User: The target is the lysozyme inhibitor LprI-like N-terminal domain-containing protein from Gammaproteobacteria.

Target sequence: MLPAVLSAGEDRCKDPITTPDINYCAYQEVLAAEEVMDRYLAASRERFAEEPEVVAAIDTAQESWLEYRDKHCGSVYTLWSGGSVRGLMANQCRLDSTEHRTYELWQAFLTFMDSTPPVLPEPKRDSE

Starting antibody Fv, numbered sequentially along each chain: VH: EVQLVESGGVLVKPGGSLKLSCAASGFSFTSYKMSWVRQTPEKRLEWVATITAVTGKTYYTDDVKGRFTVSRDNARNNLFLQMSHLRSEDTGIYYCSRGGIQGGLEFWGRGTTLTVSS VL: DIQMTQSPTSLSVSVGETVTITCRISENVDNNLAWYQQKEGKSPQLLVYAADFLMDGVPSRFSGSGSGTQYSLKINSLQSEDFGNYYCQHNYKDRITFGGGTKVEIK

Predicted starting complex, target first:
């Protein structure tokens, strides 16, 4: 597993210049961030597996958040219509939103009130 | 890079059953609601069913309720449509589609053809 | 379900002409209306979302307009690659409805 998004083996993403390469690399970062979020979601569900009402609430919140992300980043896509950076701006929105969501899942479900180590490491956060 | 590949469409007699599949790749399948849309021989588009990404909640057009079941396997990136009590008006090309921008269906598969005829 | 009436059912036009396709919806709904193009032998492709915003890569000769119960897709100076079928689509309370379609063909 790569420690950083798209760092190994991606010549297109070392110094992307063309609009197709920039968009491709931004999209690859989103895919990697979504994979991390899916791991933290799965861990959250597993930790509370014996409490099905908690798991259902986690899933409902995640569904609502997915809808929010698509609408919010859709508004960014609309804002940048006609511009060459449209794809980049929308994918950066998706990336930032996804990384923050992973942190929310971690903070709410994968930590303890005492000094017990978290179930998974504190995830990367954007510069919030 | 987003790919949606439908399969399973064949000739079936009225009253028969069939399961359609859609294999997804090139995106995080678990992050998107998925839909089935069919196209009649007269070229009309008809929404069939939608399933949500995480909760698995399902929605159906009225004339397929009780006959069709949409499902997904998030581990294998597959979408399914289980159909029963098939009628001639179910004949058409069945597309798998991914939800996207503000209610628009941004990505579509190539379709699989179902014919219901005696 | 919301009923949608799309007109005309077909158009026979020449390259360079302007085409307008209209979609009327049975209820006053928000601007969550989309337009699709389907070329012969291909799957539908999203052109317009939210009534009047173009998807990336769609030529500026396409424009969407309308609100409430009536919406239009306009193609200015139609090109040879624009022939095909066009559909409007609306989402309402997790239900999707399509218009009946418009065939745009060469005169």
């Amino acid at each position: 597993m790569l420690p950083a998004v798209l760092s190994a083996g991606e010549d297109r993403c070392k110094d992307p210049i063309t609009t197709p390469d920039i968009n491709y690399c931004a999209y690859q970062e989103v895919l990697a961030a979504e994979e991390v979020m899916d791991r933290y979601l799965a861990a959250s569900r597993e930790r509370f597996a014996e409490e099905p009402e908690v798991v259902a609430a986690i899933d409902t919140a995640q569904e609502s958040w997915l809808e929010y992300r698509d609408k919010h980043c859709g508004s960014v896509y609309t804002l940048w219509s006609g511009g060459s950076v449209r794809g980049l701006m929308a994918n950066q929105c998706r990336l930032d939103s996804t990384e923050h969501r992973t942190y929310e899942l971690w903070q709410a479900f994968l930590t303890f009130m005492d000094s017990t180590p978290p179930v998974l490491p504190e995830p990367k956060r954007d510069s919030e | 890079e987003v790919q949606l590949v439908e399969s399973g469409g064949v000739l079936v007699k009225p009253g028969g059953s069939l399961k359609l599949s859609c294999a997804a790749s090139g995106f995080s399948f678990t992050s998107y609601k998925m839909s089935w849309v069919r196209q009649t021989p007269e070229k009309r588009l008809e929404w069939v069913a939608t399933i949500t990404a995480v909760t698995g909640k399902t929605y159906y057009t009225d004339d397929v309720k009780g006959r069709f079941t949409v499902s997904r396997d998030n581990a294998r990136n597959n979408l399914f449509l289980q159909m029963s009590h098939l009628r001639s008006e179910d004949t058409g090309i069945y597309y798998c589609s991914r939800g996207g921008i503000q209610g628009g269906l941004e990505f579509w598969g190539r379709g699989t053809t179902l014919t219901v005829s005696s | 379900d919301i009923q949608m009436t799309q007109s005309p059912t077909s158009l026979s036009v020449s390259v360079g002409e302007t085409v307008t396709i209209t979609c009327r919806i049975s209820e006053n709904v928000d601007n969550n209306l989309a337009w699709y193009q389907q070329k012969e032998g291909k799957s539908p492709q999203l052109l317009v979302y939210a009534a009047d915003f173009l998807m990336d890569g769609v030529p500026s000769r396409f424009s969407g307009s309308g609100s409430g119960t009536q919406y239009s897709l306009k193609i200015n100076s139609l090109q040879s690659e624009d022939f095909g079928n066009y559909y409007c689509q609306h989402n309402y309370k997790d239900r999707i409805t399509f218009g009946g379609g418009t065939k745009v063909e060469i005169k």

Model: Every structure and effect described here comes from a computer prediction, not a measurement.

User: Would a variant with heavy-chain Gly26→Leu and light-chain Asp56→Ile beat the starting design?

Model: Probably not; it is predicted to fall far short. Gly26 loses its backbone hydrogen bond to target Tyr27, which leucine only brushes. Ile56 trades faint contacts with target Tyr77 and Arg86 for equally faint ones. The starting design remains the parent.

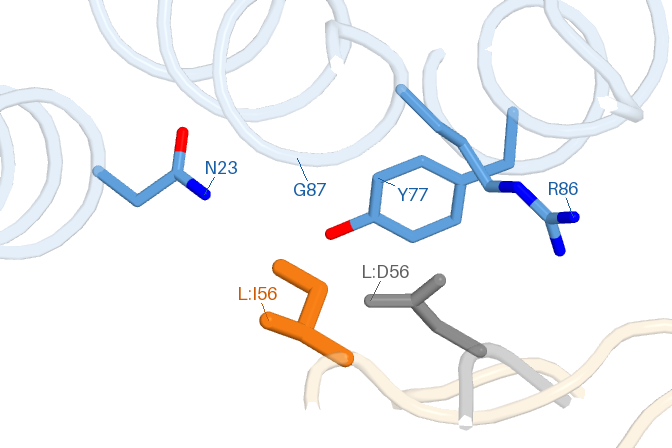
Light-chain Asp56→Ile, with the old side chain gray, the new one orange, and target Asn23, Tyr77, Arg86 and Gly87 blue. Throughout, dashed lines are the polar contacts of just the one model drawn; the text follows the consensus of the predictions, so the two can differ.

User: Do heavy-chain Thr55→Glu and Gly100→Asn leave binding unchanged?

Model: No, predicted binding drops sharply, and the antibody docks differently. Thr55 lies against target Asp59 and Glu63, hydrogen-bonding to the latter through its backbone. Glutamate hardly reaches this patch, perhaps because like charges repel. Asn100 bonds to the backbone of target Leu66, but the pair is discarded.

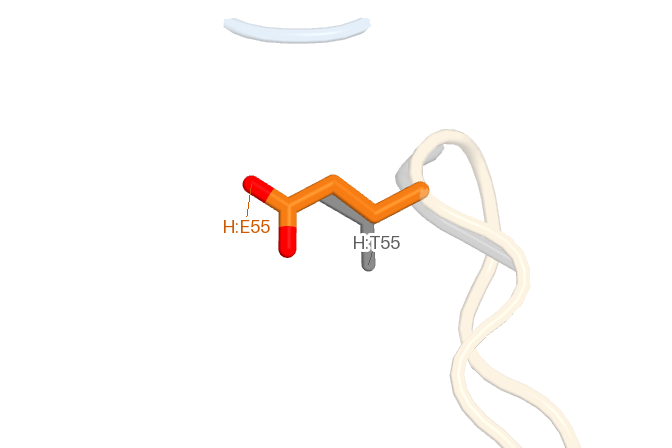
Heavy-chain Thr55→Glu, with the old binder laid onto the new pose and no target residue near enough to draw.

User: With light-chain Asn32→Glu and Phe53→Trp, is the variant a weaker or stronger partner?

Model: Stronger, the prediction suggests. Asn32 has no steady contact, whereas glutamate forms a salt bridge with target Lys71. The broader ring at 53 moves from target Thr78 onto Tyr77 and Ala90. The pose shifts, giving up light-chain Tyr49 and Leu54 contacts while adding hydrogen bonds from heavy-chain Arg98 and Gln102 to target Tyr27 and Asp70, respectively. Either change could be responsible, and both enter the new parent.

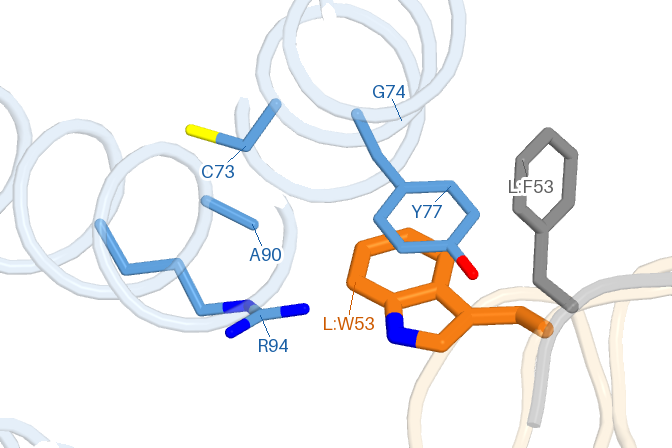
Light-chain Phe53→Trp near target Tyr77, Ala90 and Arg94, with the old binder laid onto the new pose.

User: Do heavy-chain Ser28→Ile and Ser31→Tyr improve binding, or are they a liability?

Model: Together they are a large predicted liability. Ile28 moves from target Glu34 to Glu35 and Asp38, and Tyr31 turns glancing contacts into close ones with Glu34, Met37 and Asp38. However, heavy-chain Thr30 and Tyr32 lose their hydrogen bonds to target Asp38 and Glu34. The added bulk may displace these neighbors.

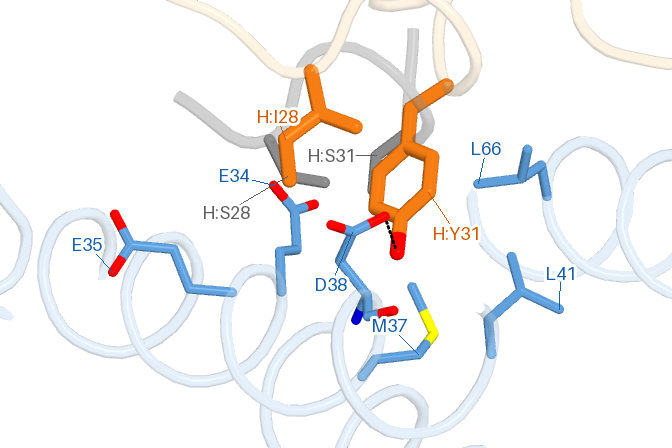
Heavy-chain Ser31→Tyr and Ser28→Ile near target Glu34, Glu35, Met37 and Asp38.

User: If the parent carried heavy-chain Tyr32→Gln and light-chain Glu32→Asn, would binding get stronger?

Model: No, it is expected to weaken greatly. Tyrosine both rests against and hydrogen-bonds to target Glu34, which glutamine only grazes. Restoring the light-chain asparagine also removes the salt bridge to target Lys71, so the cost cannot be assigned to one change.

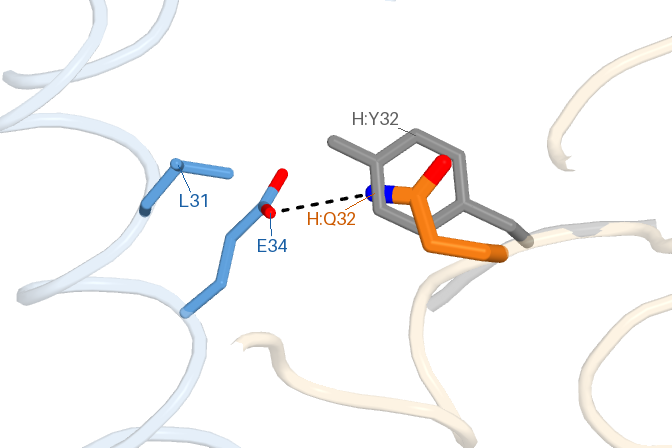
Heavy-chain Tyr32→Gln near target Leu31 and Glu34.

User: Is heavy-chain Tyr32→Asp with Phe107→Ile a gain or a loss?

Model: Seemingly a large loss in predicted binding. Aspartate, short and like-charged, makes no steady contact with target Glu34. Heavy-chain Arg98 pairs with that glutamate instead, abandoning target Tyr27. Position 107 only skims Tyr27 with either side chain, so losing the tyrosine is the likelier cause.

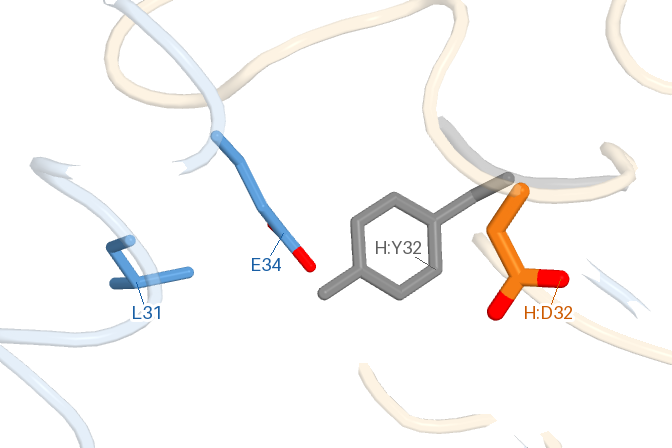
Heavy-chain Tyr32→Asp near target Leu31 and Glu34.

User: Would heavy-chain Ala53→Gln with Ile101→Val beat the parent?

Model: Probably not; they are predicted to be about even. Gln53 keeps alanine's backbone hydrogen bond to target Glu63, which needs no particular side chain, and adds contact with Leu66. Position 101 exchanges target Arg94 for Asp70. The parent stays.

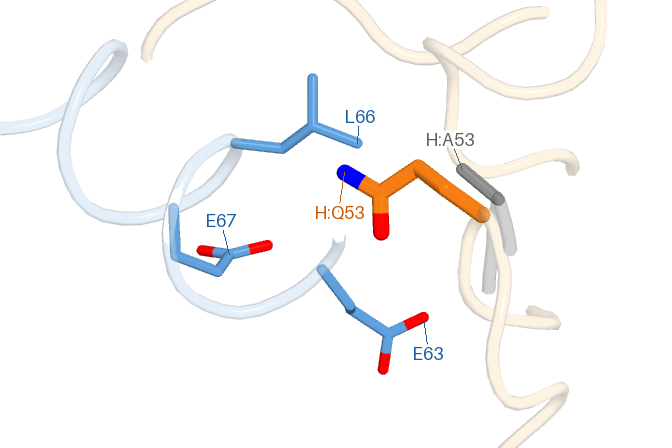
Heavy-chain Ala53→Gln near target Glu63, Leu66 and Glu67.

User: Is binding unaffected by heavy-chain Tyr32→Ala and Thr52→Lys?

Model: No, modelled binding goes down. Where threonine just brushes target Glu63, lysine lies against it and forms a salt bridge with Glu67. But alanine gives up tyrosine's hold on target Glu34, and heavy-chain Thr55 loses its Asp59 contact and a hydrogen bond to Glu63. The new charge pair apparently cannot compensate.

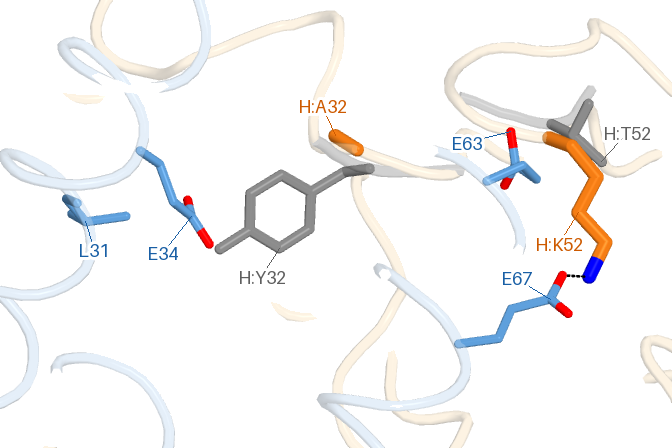
Heavy-chain Thr52→Lys and Tyr32→Ala near target Leu31, Glu34, Glu63 and Glu67.

User: Do heavy-chain Ile101→Val and light-chain Asp52→Ser make a weaker or stronger partner?

Model: Much weaker, by prediction, with a shifted pose. Val101 leaves target Arg94 and scarcely meets Asp70, while Ser52 loses aspartate's slight contacts with target Tyr77 and Arg86. Valine was tolerated in the earlier pairing, so suspicion falls on Ser52, perhaps for removing a negative charge near the arginine.

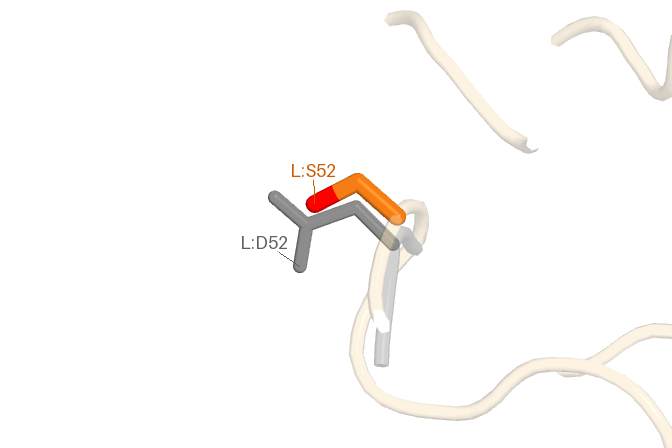
Light-chain Asp52→Ser, with the old binder laid onto the new pose and no target residue near enough to draw.

User: Are heavy-chain Ser28→Phe and Gly100→Ser an improvement or a liability?

Model: A severe predicted liability. In the parent, Ser28 sits against target Glu34 and Gly100 grazes Asp70. Both sites may lack room for more, but the variant cannot be placed reliably, so its contacts offer no explanation.

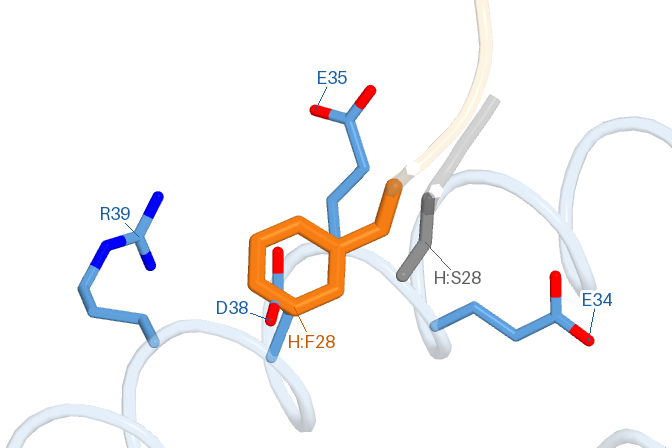
Heavy-chain Ser28→Phe near target Glu34, Glu35, Asp38 and Arg39, with the variant laid onto the earlier design's pose.

User: Would heavy-chain Ser31→Tyr with Arg98→Leu strengthen binding?

Model: No, it is predicted to weaken markedly, and the docking is again uncertain. Leucine cannot reproduce arginine's hydrogen bond to target Tyr27. Tyr31 replaces a serine lightly touching target Glu34, Met37 and Leu66; both variants carrying it fare badly, though neither isolates it.

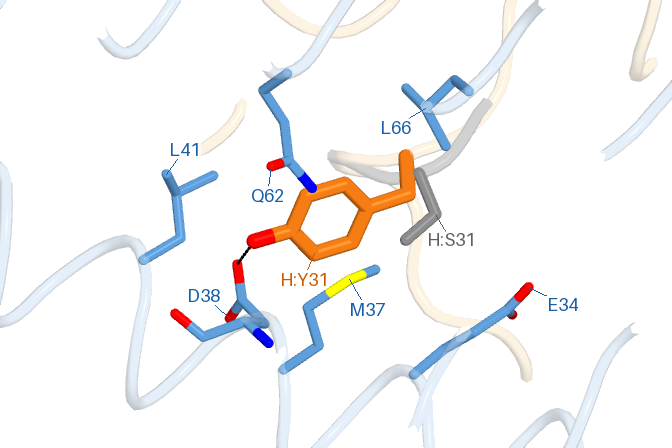
Heavy-chain Ser31→Tyr near target Glu34, Met37, Asp38 and Leu66.

User: Would you call heavy-chain Ser28→Gly with light-chain Asp56→Pro a gain or a loss?

Model: A predicted loss. Glycine loosens serine's contact with target Glu34, and proline loses aspartate's faint contacts with target Pro20 and Asn23. The heavy-chain loop gains backbone hydrogen bonds to target Glu35 and Asp38, so contacts explain this poorly; glycine's flexibility may carry a cost.

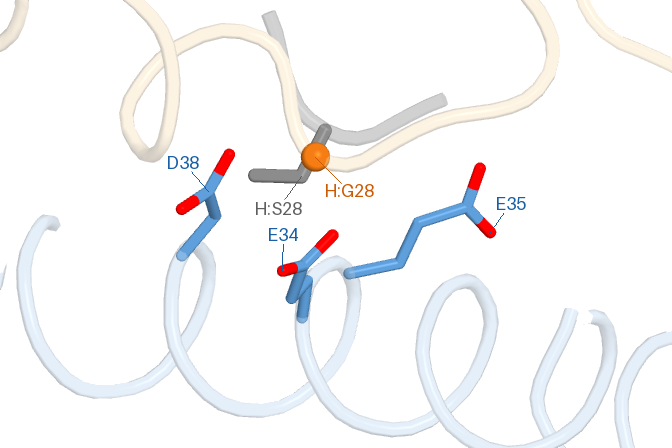
Heavy-chain Ser28→Gly near target Glu34, Glu35 and Asp38.

User: Would heavy-chain Ile101→Tyr with light-chain Val29→Ile outdo the parent?

Model: Most likely yes, by prediction. Tyrosine keeps isoleucine's contact with target Arg94 and also reaches Tyr27, plausibly because its ring spans more surface. Heavy-chain Lys33 gains a salt bridge to target Glu67, and heavy-chain Thr52 a hydrogen bond to target Glu63. Position 29 has no steady contact either way, making tyrosine the likelier contributor. Both changes carry forward.

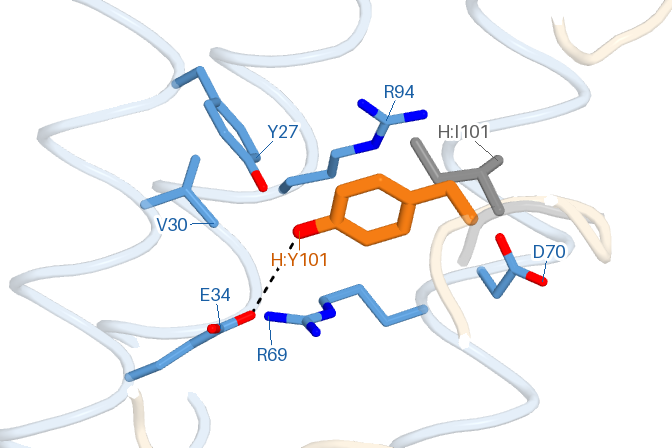
Heavy-chain Ile101→Tyr near target Tyr27, Asp70 and Arg94.

User: Do heavy-chain Arg98→Lys and Gly104→Ala leave binding as it is?

Model: No, predicted binding goes up, though the contacts do not say why. Lysine gives up arginine's hydrogen bond to target Tyr27, and position 104 has no steady contact before or after. Alanine might stiffen the loop. This variant becomes the parent.

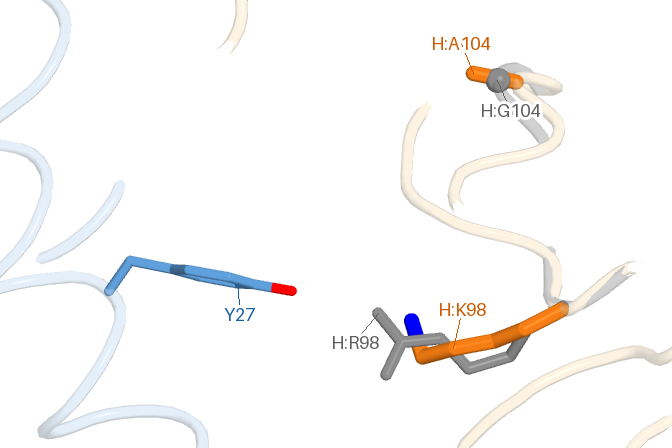
Heavy-chain Arg98→Lys and Gly104→Ala, with target Tyr27.

User: Is a variant with heavy-chain Ser28→Lys and light-chain Asp56→Glu weaker or stronger?

Model: Far weaker, the prediction indicates. Glu56 preserves aspartate's salt bridge to target Arg12 and contact with Tyr24, which points suspicion at Lys28. It touches target Asp38 but loses serine's Glu34 contact and backbone bond to Glu35. Heavy-chain Thr30, Tyr32 and Ala53 also lose contacts.

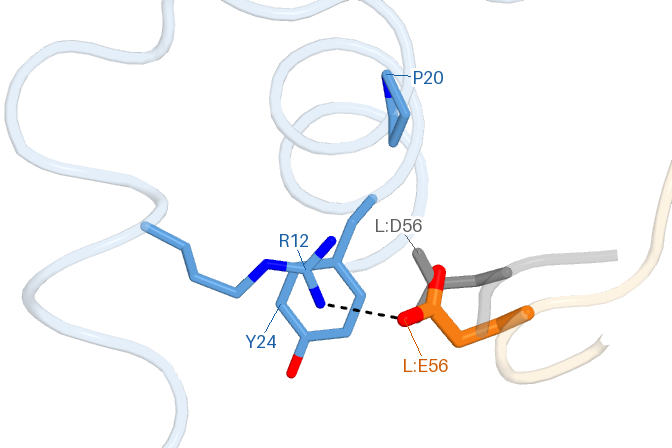
Light-chain Asp56→Glu near target Arg12, Pro20 and Tyr24.

User: Which design is best overall?

Model: The current parent, predicted to bind far better than the start, with a confidently modelled interface. It carries heavy-chain Arg98→Lys, Ile101→Tyr and Gly104→Ala, plus light-chain Val29→Ile, Asn32→Glu and Phe53→Trp.

Final sequence: VH: EVQLVESGGVLVKPGGSLKLSCAASGFSFTSYKMSWVRQTPEKRLEWVATITAVTGKTYYTDDVKGRFTVSRDNARNNLFLQMSHLRSEDTGIYYCSKGGYQGALEFWGRGTTLTVSS VL: DIQMTQSPTSLSVSVGETVTITCRISENIDNELAWYQQKEGKSPQLLVYAADWLMDGVPSRFSGSGSGTQYSLKINSLQSEDFGNYYCQHNYKDRITFGGGTKVEIK

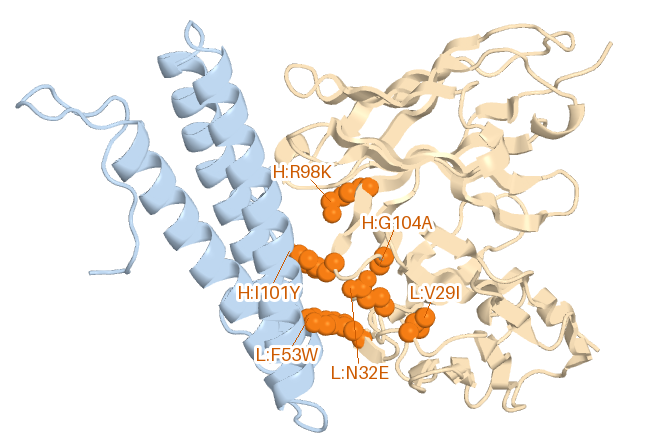
The final complex, with the target pale blue, the binder pale orange, and side chains that differ from the start as orange spheres.

User: What does this target want from a binder?

Model: The predictions favor large aromatics at two sites flanking target Arg94: heavy-chain Tyr101, which also covers target Tyr27 and Asp70, and light-chain Trp53, which meets target Tyr77 and Ala90. They favor opposite charges too, with light-chain Glu32, Asp52 and Asp56 facing target Lys71, Arg86 and Arg12, respectively, and heavy-chain Lys33 facing target Glu67.

Along the target's acidic stretch of Glu34, Glu35 and Asp38, they prefer heavy-chain Tyr32 with small, polar Ser28, Thr30 and Ser31. Heavy-chain residues 52 to 55 hold target Glu63, largely through backbone hydrogen bonds.

Since changes come in pairs, the cautions are inferences: in the heavy chain, avoid replacing Ser28 or Tyr32, adding bulk at 31 or 100, or putting an acid at 55.